# Editing a minibinder against a thioredoxin-like protein

The target was a thioredoxin-like fold domain-containing protein from Nitratifractor.

Target sequence: MKKFFALLFLASSLLFAGGSESNTTAATPEKSEGIVKFSKTIPYTGRPIMLIFDSHTCPYCDKMKRELNEDPTLNRIAQDFDIYRIPRDDQFAYTVLGVPTTTQNLQMLYKVKVTPYVVLLNPKGKTMWKLPGYVKPYVLGKIMEFVEGVDKGTYKKEQWKEYLRKNGII

Starting minibinder, 66 residues: QFFDDESIARLYNRMRREVRERRGDDDDSDEIDQIINAFLISLIQQGGNEETFDAFLRFLINFFDD

Computed backbone of the complex, before any changes:
Amino acid sequence: MKKFFALLFLASSLLFAGGSESNTTAATPEKSEGIVKFSKTIPYTGRPIMLIFDSHTCPYCDKMKRELNEDPTLNRIAQDFDIYRIPRDDQFAYTVLGVPTTTQNLQMLYKVKVTPYVVLLNPKGKTMWKLPGYVKPYVLGKIMEFVEGVDKGTYKKEQWKEYLRKNGII
Amino acid sequence: QFFDDESIARLYNRMRREVRERRGDDDDSDEIDQIINAFLISLIQQGGNEETFDAFLRFLINFFDD
């Protein structure tokens, strides 16, 4: 009994000391939810970019992020994108395409008022689509394919209504 | 220093002019000014330099380009 109490106190002390190493690893917040990344640096890579404005309590945000990973058709399309979450209920400093900025400035820039809120950028950072609210995997995938197609010269940006109608979305 | 008051004013006016040339009108001039001011403040607070200002100008041109 007394030896167990002494070991438990020493183990408790070691656990407190050891926690700092785990916290140090967690303090470099390059967390990913599969294909959806969190990063304070969003660089040019030659790929189109998807920004997902989410929050810590947003079931439809969680659903969208899960579907980007688990819906086979959507996931295949999404592999062509650099995908980042931007939590609007936190204030972070970012570097977006070489521009130092903040969570608040990004929300102001894209007029984010609801979550999930998706912004699709071409490889040069031009806004191709702003999508407030949740949409099902088929709809999201078709919009992402359209944005890729415009970037590759397959479509003109002005053809978005015809494209959505042809695919049964509107 | 690159961020003295005169240099900031020149950058602000240059950025505002470039955005207006891309838009072709000024019906959102308060919004444009709000964006430029907010981003310049963040850039200065984060230790911006000529490279980051050029990146911001390029970003603005792409953002407001129709």

The site combined a target strand carrying V99, P100 and T101, a helix carrying N105, M108, L109 and Y110, and neighbouring loops rich in lysine. The binder met it with helices 2 and 3. Binder I35, F39, F56, F59 and F63 covered mostly nonpolar surface, while E31, S42, Q46 and N62 made polar contacts.

All structures and outcomes described here were computed rather than measured, and remain plausible but untested predictions. Each variant was made from the best design so far, called the template, and compared with it. Edits always refer to binder residues.

## F63N

Versus the template, F63N was predicted to bind worse. The phenylalanine in helix 3 had rested against target L109 and Y110, and with asparagine there the binder could not be placed reliably. In this template, a small polar side chain apparently did not make up for the lost ring. The starting design was retained.

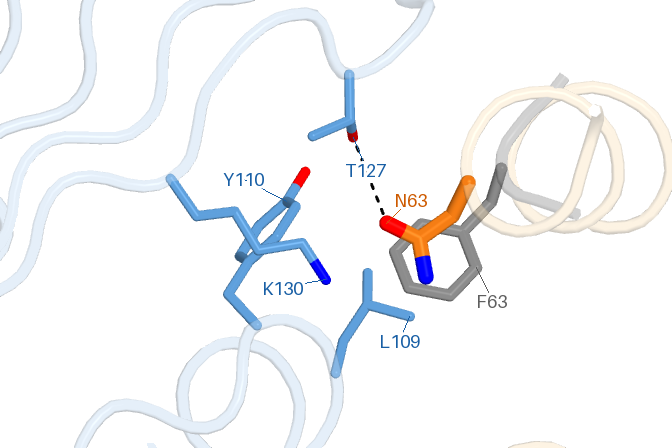
F63N beside target L109, Y110 and T127, with the old side chain gray, the new one orange and target residues blue. Each close-up shows one of several predicted models, with close polar atoms joined by dashes; the description keeps to bonds found in a majority of the models.

## A55Y/R58Q/F63Y/D66N

The binder with A55Y/R58Q/F63Y/D66N was predicted to underperform the template by a wide margin. Binder A55 had sat against target G98, and F63 against target L109 and Y110, while R58 and D66 had only grazed the target. No dependable complex emerged. Tyrosine may have been too large for the space at 55, but the edits were not separated, and all were dropped.

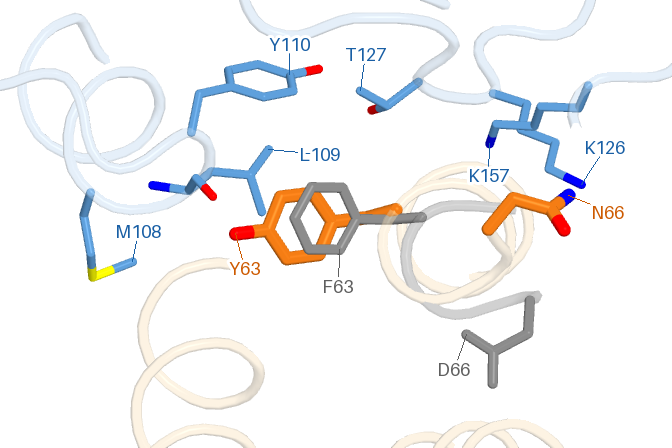
F63Y and D66N, overlaid on the template's pose, near target L109, Y110, K126 and K157.

## F39Y/A55N

Carrying F39Y/A55N, the design was expected to be a weaker binder than the template. Binder F39 had occupied the middle of the site, touching target V99, T101, N105, M108 and L109. The variant's position was uncertain. Burying a polar group without a partner is costly, which could have applied to the new hydroxyl at 39 or the new amide facing target G98. Neither edit was kept.

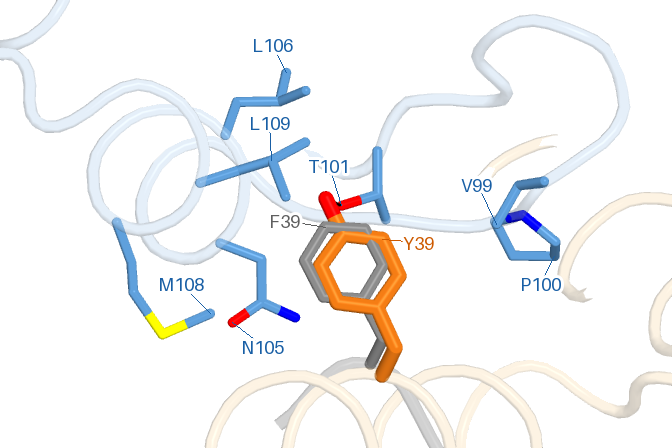
F39Y among target V99, T101, N105, M108 and L109.

## E31R/F56N

Against the template, E31R/F56N was computed to bind far worse. Binder E31 had formed a salt bridge with target K111, and binder F56 had covered target V99. The pair thus reversed a charge and made a hydrophobic contact residue polar. With no trustworthy structure and both edits made together, the loss could not be assigned to either. The template stayed.

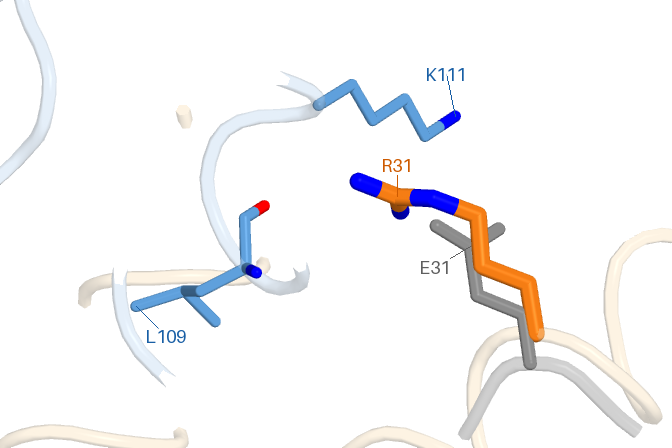
E31R, overlaid on the template's pose, beside target L109 and K111.

## S42H/T52S

The binder with S42H/T52S fell short of the template in predicted binding. Binder S42 had hydrogen-bonded to target N105, and binder T52 had leaned on target P100. The new contacts could not be established. Histidine may have been too bulky to reproduce the serine's bond, and serine at 52 lacked a methyl group that might have served against the proline. Both edits were discarded.

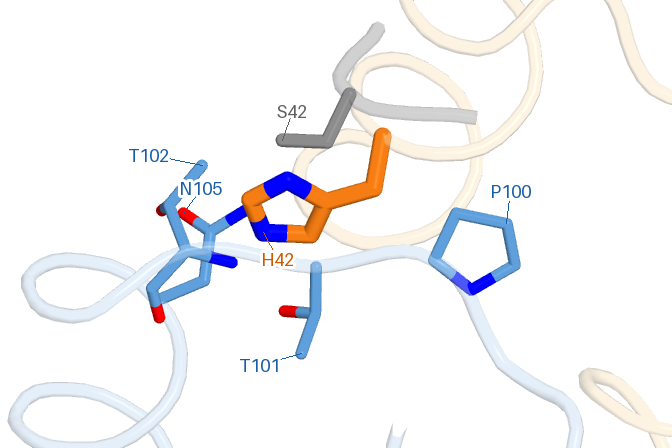
S42H, overlaid on the template's pose, near target T101, T102 and N105.

## F59V

Carrying F59V, the design was predicted to be a much weaker binder than the template. The ring of binder F59 had spanned target V99 on the strand and L109 on the helix. Valine is also hydrophobic, but it is short and less comfortable in a helix, and the variant found no convincing placement. This single edit, which was rejected, suggested that position 59 needed reach as well as nonpolar character.

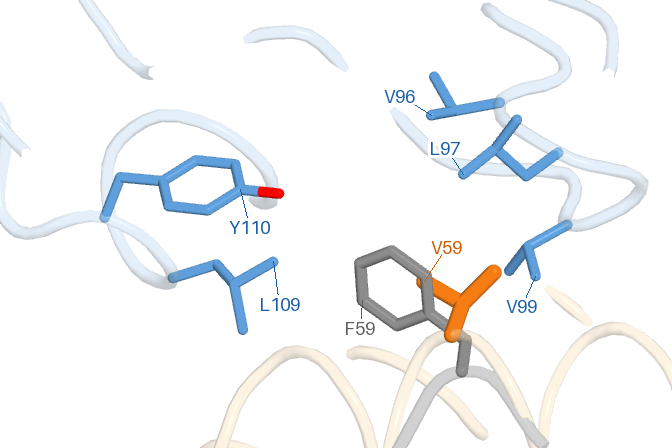
F59V, overlaid on the template's pose, facing target V96, L97, V99 and L109.

## S42T/Q46R/F63N/D66S

Versus the template, S42T/Q46R/F63N/D66S was modelled as binding better. Binder T42 kept the hydrogen bond to target N105 and added contact with T101, plausibly through its extra methyl group. Binder R46 preserved the glutamine's contact with target P100 and its bond to the T101 backbone, and also reached the backbone of Y94. Arginine's length and hydrogen-bond donors suit exposed strand carbonyls.

Binder N63 touched target L109 and exchanged contact with Y110 for a hydrogen bond to T127, while binder S66 only brushed target K157. Elsewhere, binder F59 gained target V96 and L97, binder N62 gained target G125, and binder Q34 and F39 eased away from target M108. Since F63N alone had been unfavorable, its companions presumably offset its cost or changed its surroundings. This variant became the template.

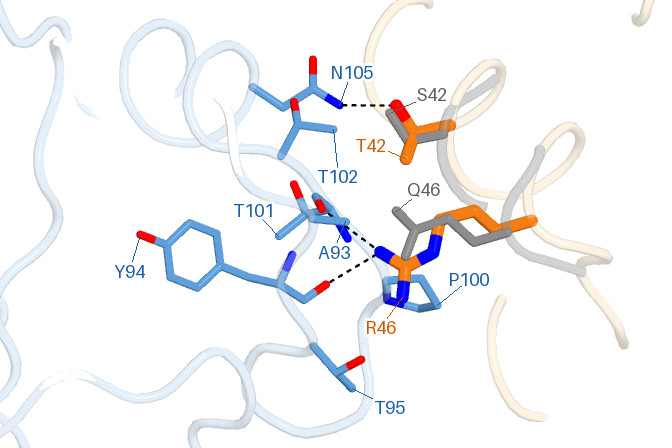
Q46R and S42T along target Y94, P100, T101 and N105.

## D65E

The binder with D65E roughly matched the template in predicted binding. Binder D65, in the terminal loop, had made only glancing contact with target K126 and K157, and glutamate likewise just skimmed K126. Keeping the charge while lengthening a peripheral side chain seemed to matter little. The template retained D65.

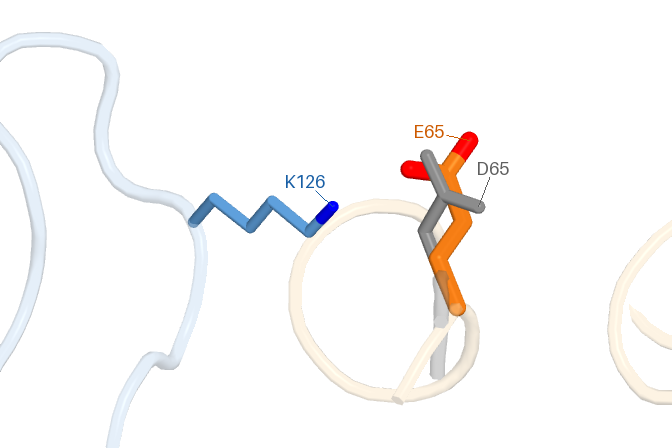
D65E beside target K126.

## A38V/L60I

Carrying A38V/L60I, the design was expected to bind more weakly than the template. Binder V38 kept the alanine's backbone hydrogen bond to target N105 and its contact with M108, and now also pressed against N105. Binder I60, like the leucine, hardly reached target L109. Binder Q34 regained target M108, but binder L43 lost target P100.

The larger valine may have shifted helix 2, or the β-branched side chains may have strained their helices. The contacts did not settle the matter, and the pair was dropped.

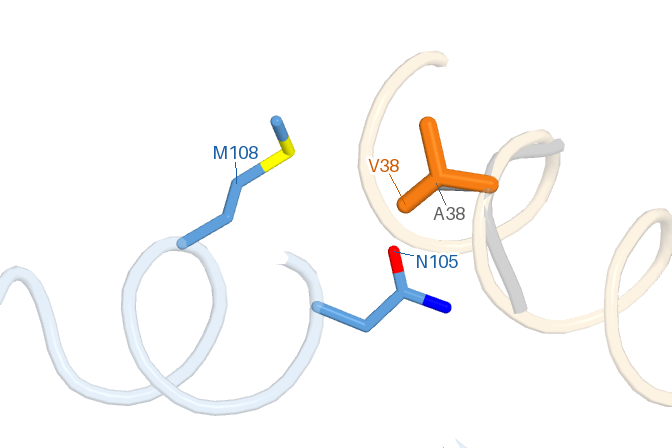
A38V against target N105 and M108, with the old binder overlaid on the new pose.

## A55Y

Relative to the template, A55Y was predicted to bind far worse. Binder A55 had lain against target G98, where the absence of a side chain lets a helix approach the backbone closely. With tyrosine, no reliable bound arrangement was found. Crowding was the likely cause, consistent with the earlier losses by variants containing A55Y or A55N. Alanine stayed.

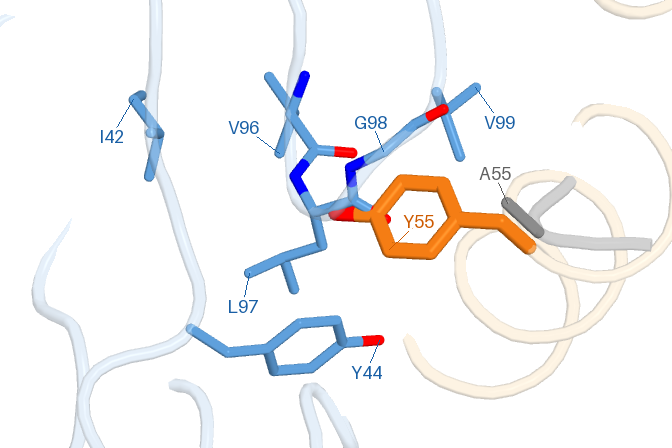
A55Y, overlaid on the template's pose, near target Y44, L97, G98 and V99.

## E31R

The binder with E31R was predicted to outbind the template. The salt bridge to target K111 disappeared, and arginine instead hydrogen-bonded to the backbone of target M108 and L109 while lying alongside K111. Binder F59 also picked up target L106.

Carbonyls at the end of a helix are good acceptors for arginine, and these bonds apparently outweighed the closeness of like charges. The result also pointed to F56N as the likely liability in E31R/F56N, although that template had differed. E31R was carried forward into the new template.

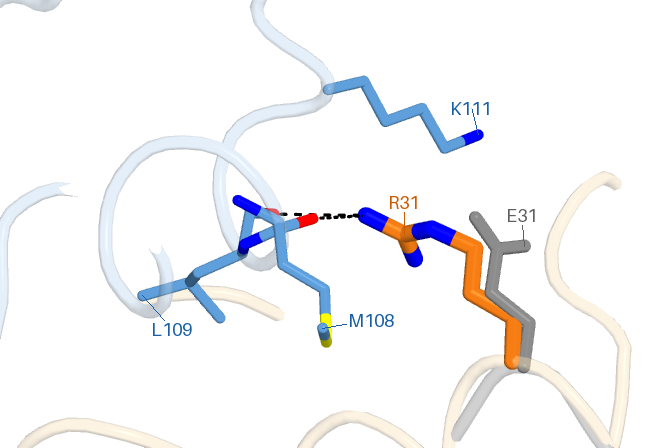
E31R with target M108, L109 and K111.

## R31Y/I35F/T42Q/R46L

Carrying R31Y/I35F/T42Q/R46L, the design was computed to be a far weaker binder than the template. The edits removed both arginines that had bonded to target backbone, R31 at target M108 and L109, and R46 at target Y94 and T101. They also enlarged binder I35, which had fitted against target M108 and L109, and replaced the threonine bonded to target N105. The complex could not be modelled with confidence, and no single edit could be blamed. None was adopted.

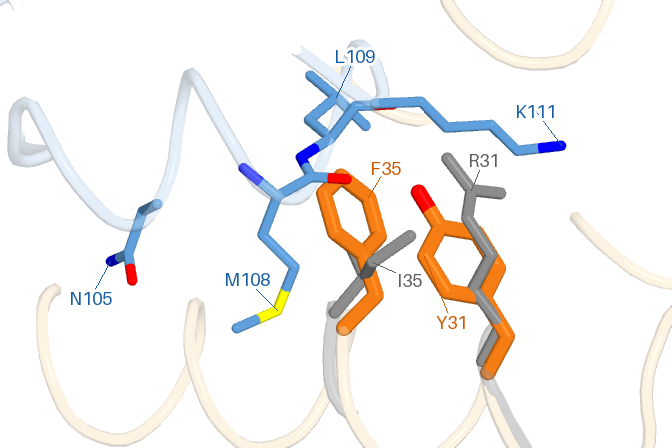
R31Y and I35F, overlaid on the template's pose, near target M108, L109 and K111.

## L57A

Versus the template, L57A was predicted to bind worse. Neither residue at 57 had a lasting contact with the target, yet the interface shifted. Binder F56, F59 and N62 lost target V99, L106 and G125, respectively, while binder Q34 gained target M108 and binder N63 touched and hydrogen-bonded to target Y110. The leucine may have supported helix 3 from within the binder, and it was retained.

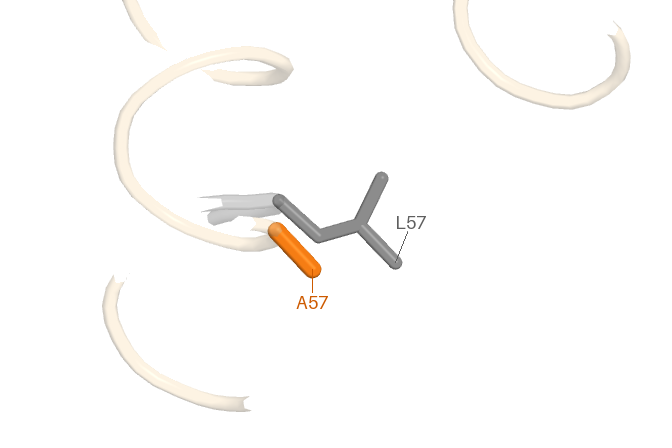
L57A, with no target residue near enough to draw.

## Q34E/A38G/F56Y/F64W

The binder with Q34E/A38G/F56Y/F64W trailed far behind the template in predicted binding. Binder A38 had met target N105 and M108, and F56 had met target V99, whereas Q34 and F64 had been marginal. No credible placement remained. Glycine could have loosened helix 2, and tyrosine could have put a hydroxyl against nonpolar surface, but neither effect was isolated. The template was unchanged.

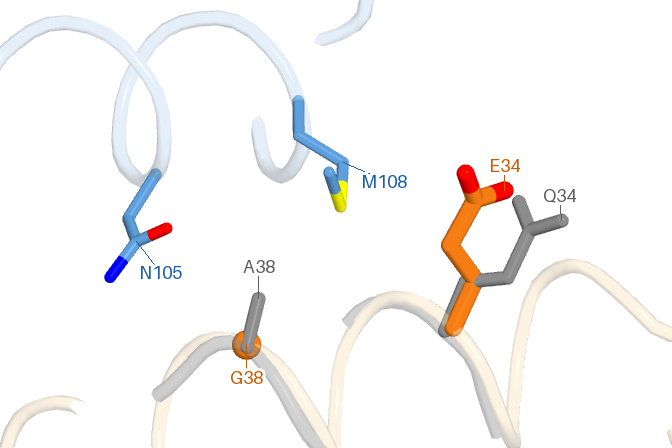
A38G and Q34E, overlaid on the template's pose, beside target N105 and M108.

## I41T

Carrying I41T, the design was expected to bind about as well as the template. Neither isoleucine nor threonine at this helix 2 position engaged the target consistently. Binder F59 lost its contact with target L106 at no evident cost. Position 41 seemed to tolerate a smaller, more polar residue, but the template kept isoleucine.

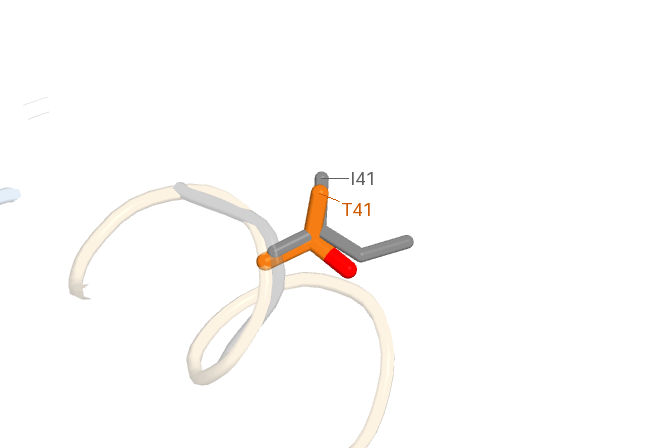
I41T, with no target residue within drawing range.

## A38L/F39T/F56L/N63F

Compared with the template, A38L/F39T/F56L/N63F was modelled as binding far worse. Binder A38 had been close against target N105 and M108, and binder F39 had bridged the target's strand and helix. Binder F56 and N63 had touched target V99 and L109, respectively. The variant's binding mode was unresolved. Crowding at 38 and a cavity at 39 were possible causes, though the result judged only the whole set, which was discarded.

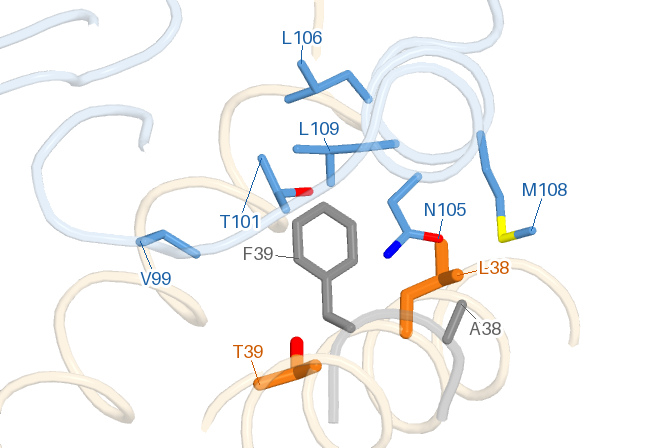
F39T and A38L, overlaid on the template's pose, among target V99, T101, N105, M108 and L109.

## F39Y/T42R/A55P/L60F

The binder with F39Y/T42R/A55P/L60F was predicted to underperform the template greatly. The edits added a hydroxyl to the central ring, put a long charged residue where threonine had bonded to target N105, placed proline opposite target G98, and enlarged a residue that had scarcely met target L109. No dependable structure resulted. Proline lacks the backbone NH that a helix uses and may have distorted helix 3, but any of the edits could have contributed. The template stood.

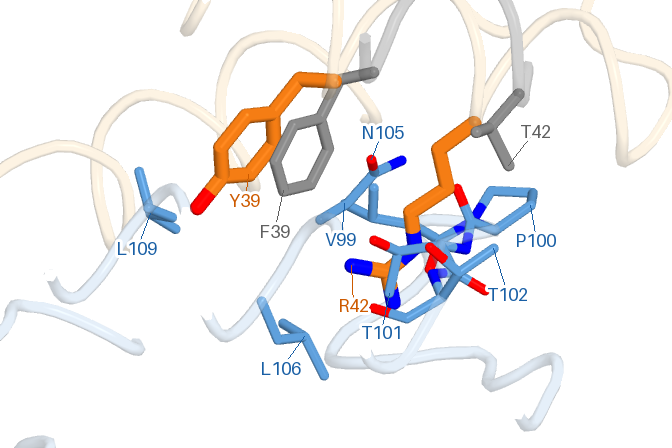
F39Y and T42R, overlaid on the template's pose, near target V99, T101, N105 and L109.

## I36M

Carrying I36M, the design was predicted to be a much weaker binder than the template. Binder I36 had made no persistent contact with the target, and the variant could not be positioned reliably, so the contacts did not explain the loss. Flexible methionine may have disturbed the binder's internal packing. Isoleucine was kept.

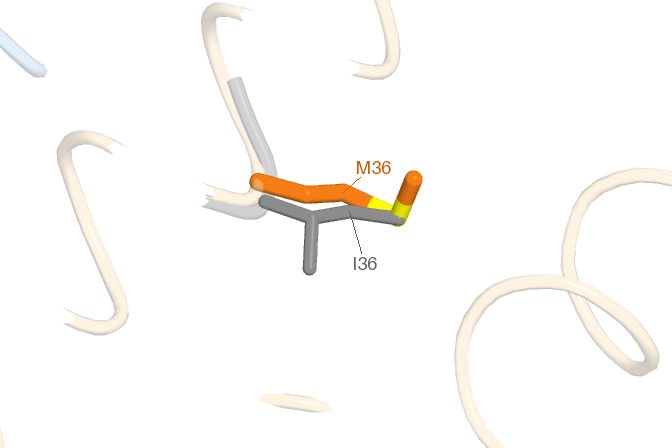
I36M, overlaid on the template's pose, with no target residue close enough to show.

## N37R/F56L

Versus the template, N37R/F56L was predicted to bind far better. Binder R37, like the asparagine, had no stable partner on the target. Binder L56 kept the contact with target V99, while binder F39 lost its own contact with that valine.

These small changes did not account for so large a gain. Leucine may have fitted more easily against target V99, and arginine, which favors helices more than asparagine does, may have steadied helix 2. Neither edit was tested alone, so the credit belonged to the pair, and both were kept.

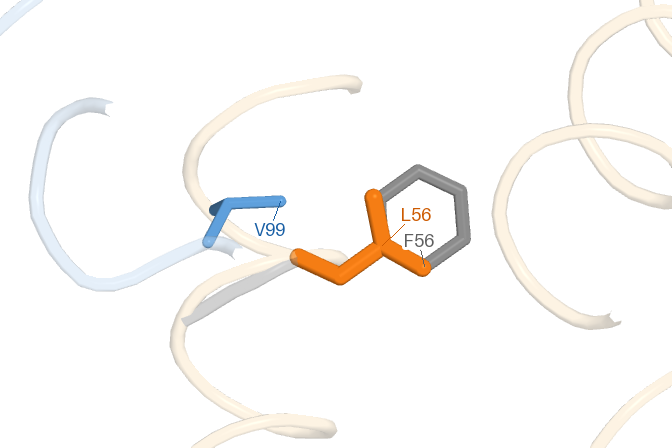
F56L against target V99.

## The resulting design

The best design overall carried E31R/N37R/S42T/Q46R/F56L/F63N/D66S. It was predicted to bind far better than the start, and its interface was modelled with confidence.

Final sequence: QFFDDESIARLYNRMRREVRERRGDDDDSDRIDQIIRAFLITLIQRGGNEETFDALLRFLINNFDS

In this complex, the binder's C-terminal end lay along a target loop. Binder N62 hydrogen-bonded to the backbone of target K124 and T127, binder N63 bonded to target T127, and binder D65 formed a salt bridge with target K126.

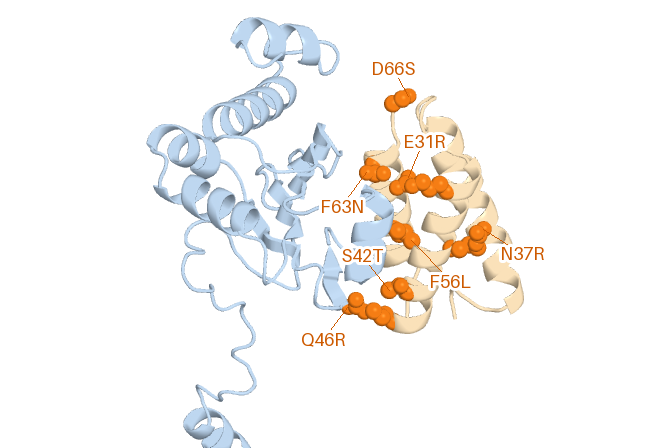
The whole final complex, with the target pale blue, the binder pale orange and side chains that differ from the start as orange spheres.

## What the predictions favored

At the centre, the predictions favored hydrophobic side chains of suitable size: binder I35 against target M108 and L109, F39 between target T101, N105 and L109, and a large ring at 59 across target V96, L97, V99, L106 and L109. Position 56 did best as leucine against target V99, in company with binder R37. Alanine was preferred at binder positions 38 and 55, where the helices came close to the target.

Around that centre, they favored hydrogen bonds, especially to target backbone. Binder R31 reached the end of the target helix, R46 reached the strands, and N62 held the loop. A small hydroxyl residue at 42 suited target N105. Binder T42, R46 and N63 were supported only as part of a group of edits.

The predictions argued against bulk at 55, shortening F59, and edits such as I36M and L57A, which were costly despite lying off the contact surface. Less directly, combined edits cautioned against polar groups at 39 and 56 and large side chains at 42.